The site on thioredoxin domain-containing protein 17 poses a problem of mixed chemistry. Aromatic and aliphatic side chains lie among both acidic and basic ones, so an antibody Fv has to cover nonpolar surface without stranding a charge or placing it beside its own kind.

Target (from Endopterygota): MVVTHNVKGYDEFTKKMEELENGDEPVHVLFSGGKDEKGESWCPYCVKAEPVIHDALKKAPGNSHFVHVDVGERAYWKDLNCPFRKDPNTHLIFLPTLLRWKRPQRLDGERCSNQDLVEMMFEDED

Starting Fv: VH: QVQLQQSGSELVRPGASVKLSCKASGYTFTSSEMHWVKQRPGQGLEWIGTISLLLGSSYYDEKFKNKATLTVDTSSSTAFMQLSSLTSEDSAVYFCTRYVYDKGSNALRDYWGQGTLVTVSA VL: QAVVTQESALTTSPGETVTLTCRSSTGKVTRRLFVNWVQEKPDHFFTGLIGDNFKKYPGVPARFSGSLIGHKAALTITGAQTEDESVYFCALQYRLRRVFGGGTKLTVL

Modelled complex:
Amino acid sequence: MVVTHNVKGYDEFTKKMEELENGDEPVHVLFSGGKDEKGESWCPYCVKAEPVIHDALKKAPGNSHFVHVDVGERAYWKDLNCPFRKDPNTHLIFLPTLLRWKRPQRLDGERCSNQDLVEMMFEDED
Amino acid sequence: QVQLQQSGSELVRPGASVKLSCKASGYTFTSSEMHWVKQRPGQGLEWIGTISLLLGSSYYDEKFKNKATLTVDTSSSTAFMQLSSLTSEDSAVYFCTRYVYDKGSNALRDYWGQGTLVTVSA
Amino acid sequence: QAVVTQESALTTSPGETVTLTCRSSTGKVTRRLFVNWVQEKPDHFFTGLIGDNFKKYPGVPARFSGSLIGHKAALTITGAQTEDESVYFCALQYRLRRVFGGGTKLTVL
């Protein structure tokens, strides 16, 4: 069973990642734009990717973690001082971003809406 | 279709700066990054960095972060790379390359500019 | 950081099958490194062949195929032709970086 975590903003993100630091289980992280007052993400590529990622999680190994990070409002994201852009573990330059925590695997943008690529990111490969 | 047109060759003196351009055409809103690559004779390809064509945020290889500065003019879909404090080690052909999701192959496809020769002459 | 290694040169003949390899200093080349193969034709003309490991781009001849063999990525040309004489680069994706191999000069005689 995939363990899902939902965090909002940089402080919750860093706290959650610290909690997961010492485990040996795979940790996948999705960064997406926050939801507006109508409940829809301001990030159209994130909206497009979300159902694909949700479906692909059904194929993830039961011992993996999935962390969904709401990076906040559009204005916060576009600020040059946004901590998600400066963090050496993320260096976010666009949304959505799906990465494997502290590993080289990373999907950005429209690749996050490609079912085959997203499923491959969650698969355990020896 | 997707094309990248780079600025013409440069002959510059040591210590100077040069600014190279790369204009993207056939641009789609699904592509958001431009990469820069260096090729010296007899050397392979060296990745310099990437920049979001939408947001202008950039990320550099450690070797180049004090050498290269990437910028973008989003209204004209033109990316720029400034090389500073030029030395003979900077003489090379520089490429912009863009990765665009291609629905025909269902893969991220790399497109390459024609290259800009920079010659640093003592 | 990762060092990507390719054969420096290979020679083949028209009609022969040739395989170029691409290995990483970090270990096994997996599908999650999203192998790219790029051809450099004379006068610095770069054109992509294969992306996301195995996906041939439109217009790339059927004789080209990408694969993962053992711990390496491979580009196979089945029935090489004289126009295939080029330098071929692989690239692996490490987070935001593209790490290129040194390139393989393929000679077809």

All structures and binding outcomes here are computational predictions, and none has been measured. Binder residues carry a VH or VL label, unlabelled residues belong to the target, and numbering is sequential along each chain. Each round edits the parent sequence, the best design so far, and is judged against it.

## Round 1

The edits are VH S57R + VH S58T + VL N53S + VL L96V. VH S57 hydrogen-bonds to R85, VL L96 rests against I93 and R106, VL N53 grazes M120, and VH S58 has no consistent contact. The combination is expected to reduce affinity sharply and is discarded. No reliable complex is predicted. An arginine beside R85 may be repelled, but the individual effects cannot be separated.

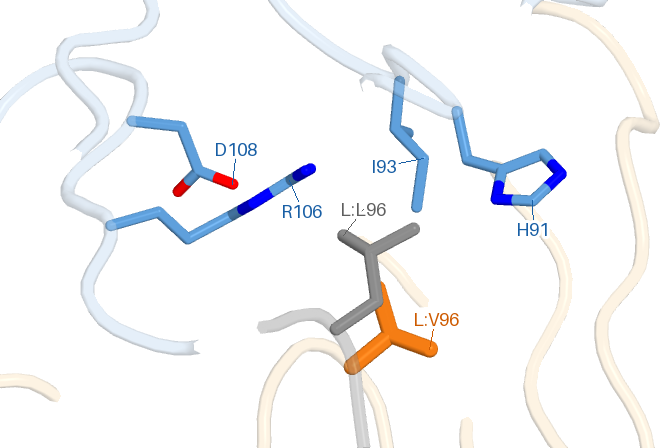
VL L96V near target H91, I93 and R106, with the old side chain gray, the new one orange and target residues blue. These views use one predicted model apiece and draw its polar contacts as dashes; some don't hold up in repeat predictions, and the text doesn't count them.

## Round 2

VL R32E + VL Q93W changes two polar contacts. VL R32 forms a salt bridge with E125 and hydrogen-bonds to the M120 and E123 backbone, while VL Q93 bonds to R111 and the R106 backbone. A large reduction in affinity is expected, so the parent sequence stays. The variant's placement is uncertain. Plausibly, glutamate clashes electrostatically with the acidic tail, and tryptophan cannot reproduce glutamine's bonds.

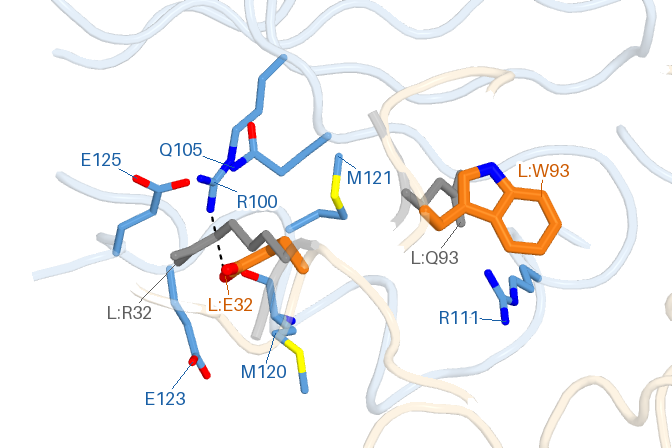
VL R32E + VL Q93W with target Q105, R111, E123 and E125.

## Round 3

This round tries VH T30M + VH S57R + VL R32K + VL R95K. VH T30 skims Y45, VH S57 bonds to R85, VL R32 pairs with E125, and VL R95 bonds to the N89 and P104 backbone. The set is expected to reduce affinity greatly and is dropped. The model finds no dependable binding mode. Lysine keeps arginine's charge but not its hydrogen-bond geometry, and the recurring VH S57R is another suspect.

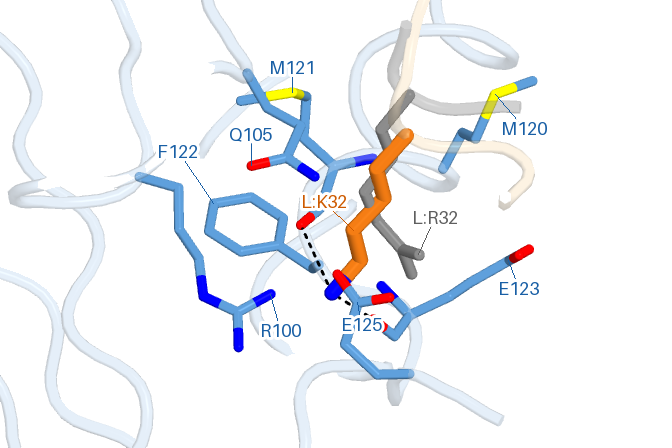
VL R32K near target R100, M120, E123 and E125.

## Round 4

Next comes VH F29I + VH Y59F + VL D52I + VL L96F. VH F29 has no regular target contact, VH Y59 lies against H91, VL D52 forms a salt bridge with R111, and VL L96 touches I93 and R106. The parent sequence stands, since these edits are expected to reduce affinity severely. Without a trustworthy complex, the cause is a guess: isoleucine may leave R111 without a polar partner, or phenylalanine may crowd I93.

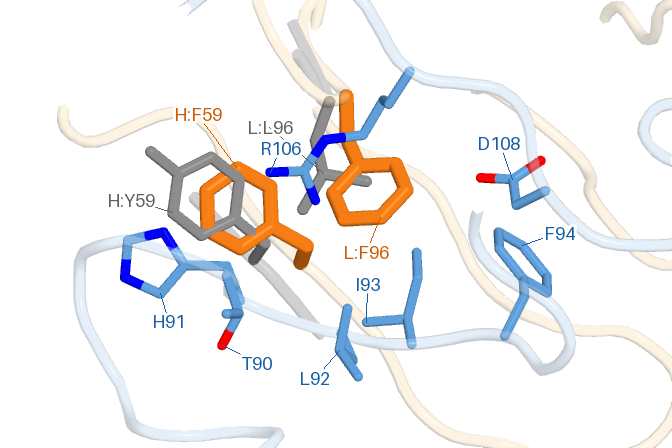
VL L96F + VH Y59F with target H91, I93 and R106.

## Round 5

VH L55I + VH Y59P alters CDR-H2, where the leucine contacts W77 and K78 and the tyrosine contacts H91. Affinity is expected to stay about level, and the pair is not kept. The isoleucine shifts to L80 and R85, while the proline still reaches H91. One nonpolar contact seems to substitute for another, and H91 apparently does not require an aromatic partner.

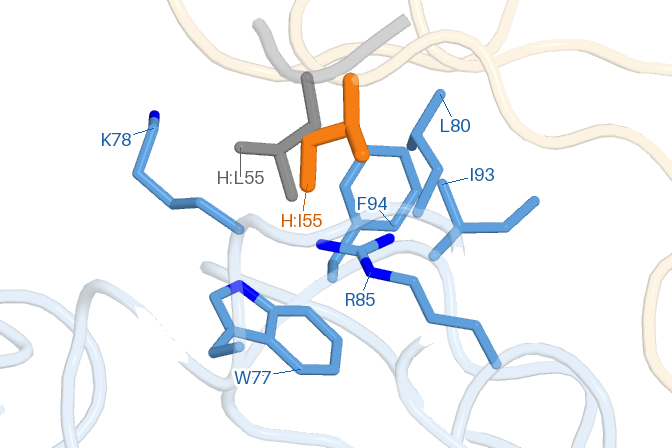
VH L55I among target W77, K78, L80 and R85.

## Round 6

VH T30M is tested alone, replacing a threonine that only brushes Y45. No appreciable change in affinity is expected, and the threonine stays. The methionine finds no lasting contact, so its extra nonpolar surface appears to go unused. This makes it an unlikely sole cause of the round 3 result.

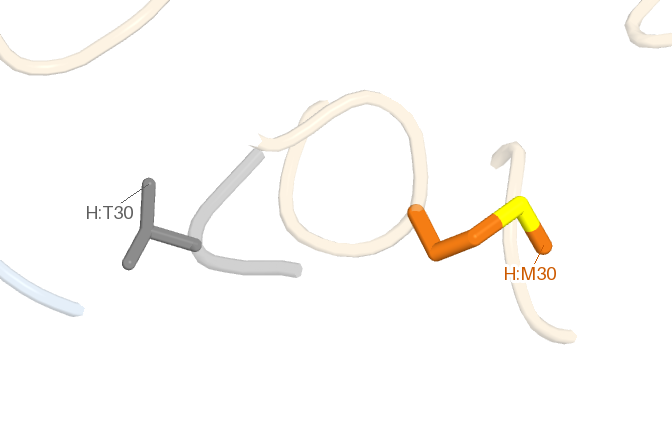
VH T30M, with the old binder overlaid on the new pose and no target residue close enough to draw.

## Round 7

In VL T30S + VL D52Y, the threonine being replaced touches E125, and the aspartate pairs with R111 and contacts L117. The edits are expected to leave affinity essentially unchanged and are set aside. The serine lets go of E125, but the tyrosine hydrogen-bonds to R111 and retains L117. VH E33 picks up a salt bridge to R111, which may offset the lost one.

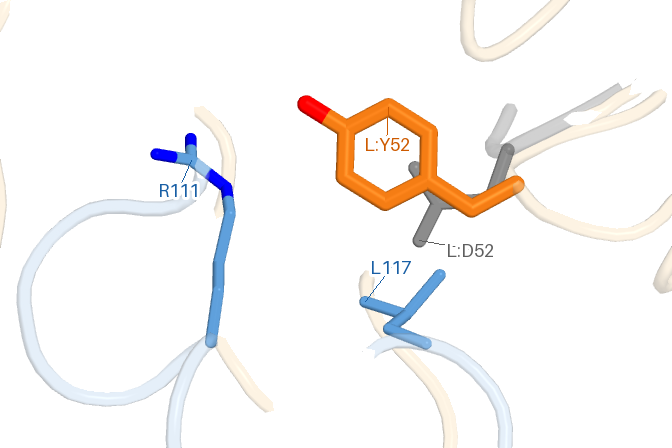
VL D52Y beside target R111 and L117.

## Round 8

The edits are VH T30N + VL R31A + VL F34Y + VL R95F. VH T30 is marginally near Y45, VL R31 pairs with E123, VL F34 covers L107 and M120, and VL R95 bonds to the N89 and P104 backbone. Together they are expected to reduce affinity steeply, leaving the parent sequence in place. No convincing complex emerges. A missing salt bridge, a hydroxyl on a nonpolar patch or a bulky ring near P104 could each contribute.

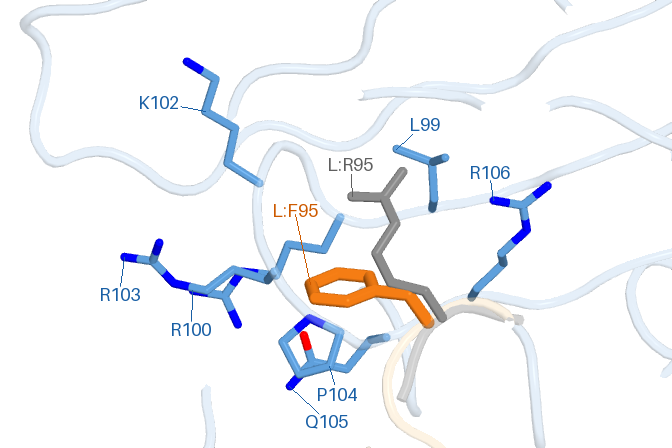
VL R95F, overlaid on the parent's pose, near target R103, P104 and R106.

## Round 9

VL Q93Y replaces the glutamine that links R111 and the R106 backbone. This edit is expected to reduce affinity and is not adopted. The tyrosine leans on R106 and bonds to D108, but both original hydrogen bonds disappear, and VH Y101 loses R111 and its bond to N114. A compact amide, able to donate and accept hydrogen bonds, seems to fit here better than a ring.

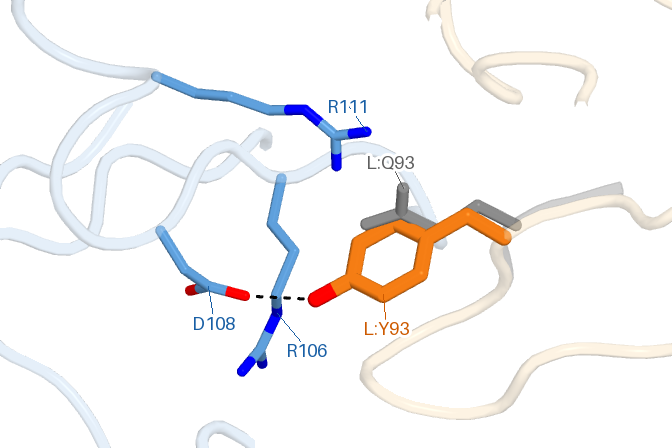
VL Q93Y with target R106, D108 and R111.

## Round 10

VH S31Q lengthens a CDR-H1 residue that has no stable target contact. It is expected to enhance affinity and enters the parent sequence. The glutamine lies against Y45 and F94 and hydrogen-bonds to the L95 backbone, probably because it spans a gap that serine cannot. Elsewhere, VL R32 loses its E125 salt bridge and gains a bond to the D124 backbone.

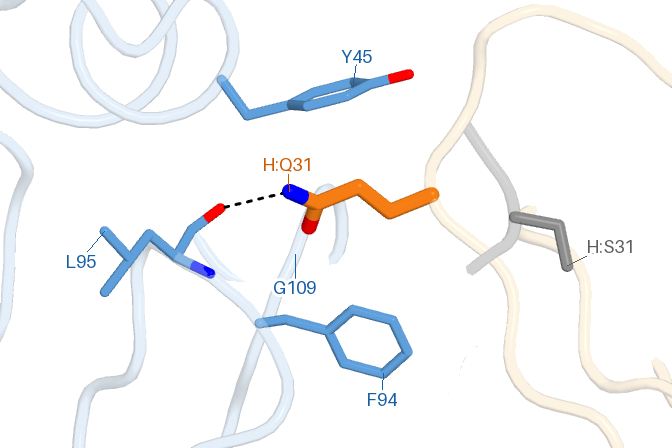
VH S31Q with target Y45, F94 and L95.

## Round 11

Next is VH T30D + VL R32S. VH T30 now has no consistent contact, while VL R32 touches Q105 and M120 and bonds to the M120 and D124 backbone, close to the positive R100. Enhanced affinity is expected, and both edits carry forward. The serine hydrogen-bonds to Q105 and contacts M121, whereas the aspartate merely grazes Y45 and F94. Relief of repulsion from R100 is a plausible reason, though neither edit is tested alone.

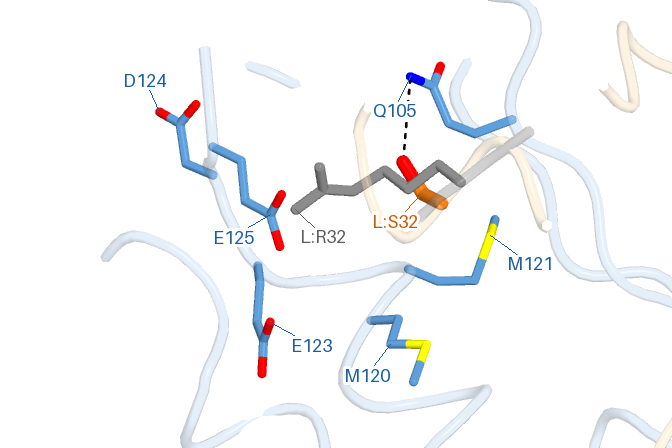
VL R32S near target Q105, M120, M121 and E125.

## Round 12

This round applies VH E33A + VH S57V + VL R31K + VL R95G. VH E33 and VH S57 now only skim I93, the latter also L80 and R85. VL R31 pairs with E123, and VL R95 bonds to the N89, R103 and P104 backbone. The set is expected to enhance affinity and becomes the parent sequence.

The alanine meets F94, the valine contacts R85 and I93, and the lysine keeps M120 while its backbone bonds to E125. The glycine preserves the main-chain bond to P104, which needs no side chain. Better nonpolar matching around I93 and F94 may explain the gain, but the credit belongs to the group.

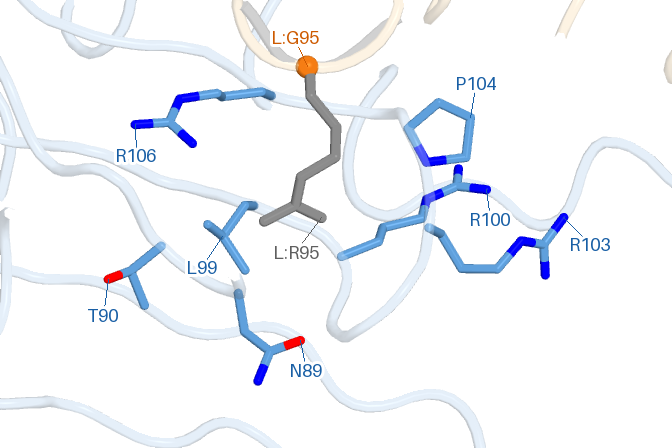
VL R95G near target N89, R103 and P104.

## Round 13

VH Y101R + VL N53W replaces a tyrosine that lies along E110 and R111 and bonds to N114, and an asparagine that contacts M120. The pair is expected to reduce affinity, so it is dropped. The arginine forms a salt bridge with E110, but the tyrosine's other contacts vanish, VH N106 and VH L108 lose their hold on N114 and R111, and the tryptophan hardly reaches M120. The new ion pair apparently cannot repay these losses.

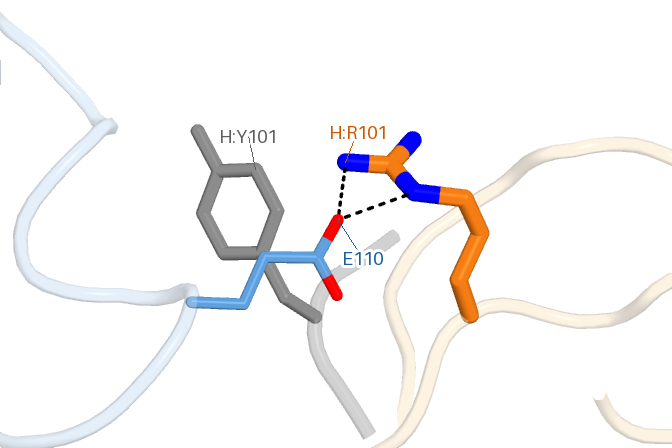
VH Y101R beside target E110, with the old binder overlaid on the new pose.

## Round 14

The edits are VL S32K + VL F34A + VL N53M + VL L96I. In that order, the old residues touch Q105; L107, L117 and M121; M120; and H91, I93 and R106. A large reduction in affinity is expected, and the parent sequence is retained. The alanine abandons the nonpolar patch, the methionine has no steady partner, and the isoleucine keeps only H91. The lysine reaches M120 and E123 but returns positive charge near R100. Lost hydrophobic contact is a likely contributor.

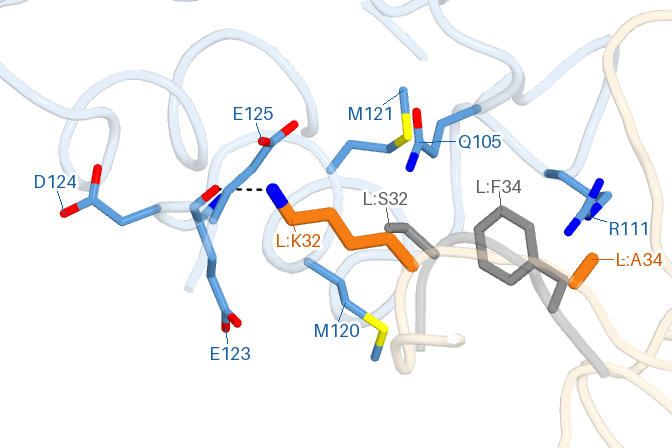
VL S32K + VL F34A with target Q105, R111, M120, M121 and E123.

## Round 15

VH Y59W + VL S32P + VL F34P + VL N53Q changes residues that contact, respectively, H91, Q105, the L107/L117/M121 patch and M120. It is expected to reduce affinity greatly and is not kept. The tryptophan spreads over H91, L92 and I93, VL P32 touches Q105 and M121, and the glutamine moves to L117. VL P34 leaves the patch, and VL Q93 loses its R106 backbone bond, as in round 14. Losing the phenyl ring may be the shared cause, and the prolines could also distort CDR-L1.

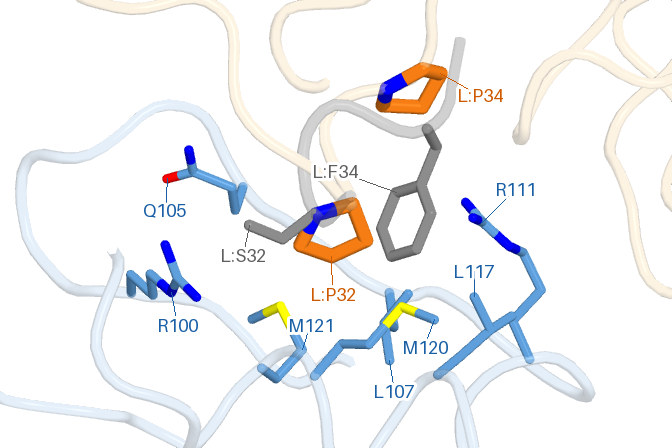
VL S32P + VL F34P with target Q105, L107, L117 and M121.

## Round 16

VH A33S adds a hydroxyl to the alanine that sits against F94. Affinity is expected to remain much the same, and the alanine stays. The serine keeps F94 and VH Q31 regains it, while VH L55 slips from W77 and VH V57 from I93. Either small side chain seems to fit.

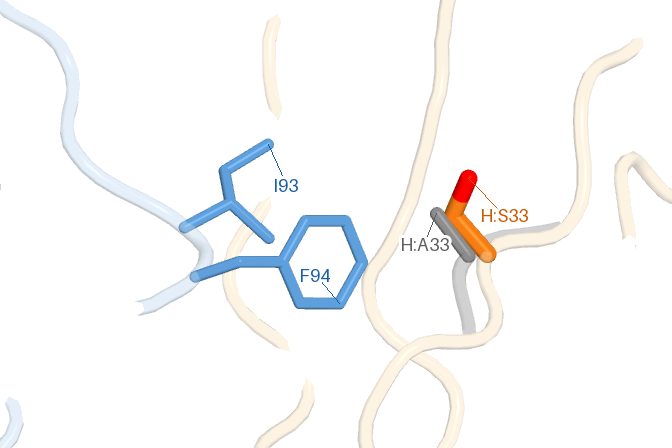
VH A33S beside target I93 and F94.

## What this target favors

The best design comes from round 12 and carries VH T30D + VH S31Q + VH E33A + VH S57V + VL R31K + VL R32S + VL R95G. It has a confidently modelled interface and is expected to enhance affinity greatly over the start.

Final Fv: VH: QVQLQQSGSELVRPGASVKLSCKASGYTFDQSAMHWVKQRPGQGLEWIGTISLLLGVSYYDEKFKNKATLTVDTSSSTAFMQLSSLTSEDSAVYFCTRYVYDKGSNALRDYWGQGTLVTVSA VL: QAVVTQESALTTSPGETVTLTCRSSTGKVTKSLFVNWVQEKPDHFFTGLIGDNFKKYPGVPARFSGSLIGHKAALTITGAQTEDESVYFCALQYGLRRVFGGGTKLTVL

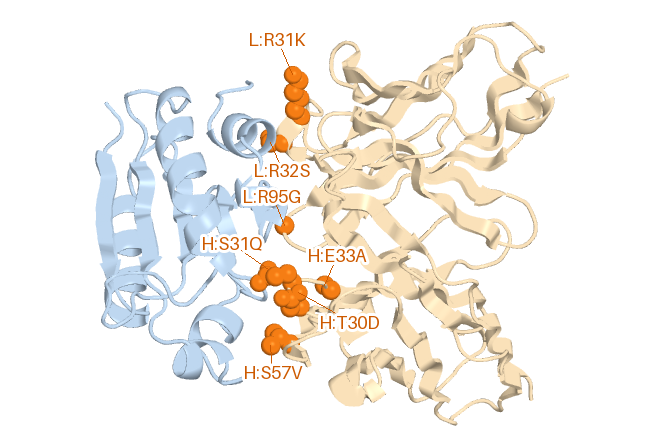
The whole final complex, with the target pale blue, the binder pale orange and side chains that differ from the start as orange spheres.

The predictions favor glutamine at VH 31, reaching Y45 and the L95 backbone, which is the only gain isolated to one edit. Nearby, they favor a small residue at VH 33 against F94 and aliphatic side chains at VH 55 and VH 57 for W77, K78, R85 and I93. Around R111, they favor VL Q93, VH Y101 and a hydrogen-bonding partner at VL 52.

Evidence from grouped edits supports keeping VL F34 on L107, L117 and M121 and VL L96 on H91, I93 and R106. It also supports a small neutral residue at VL 32 beside Q105, and shows that glycine suffices at VL 95 for the P104 backbone bond.

The predictions disfavor aromatic bulk at VL 93 and, less certainly, shrinking VL F34, trading VH Y101 for a salt bridge, or placing positive charge beside R85 or R100.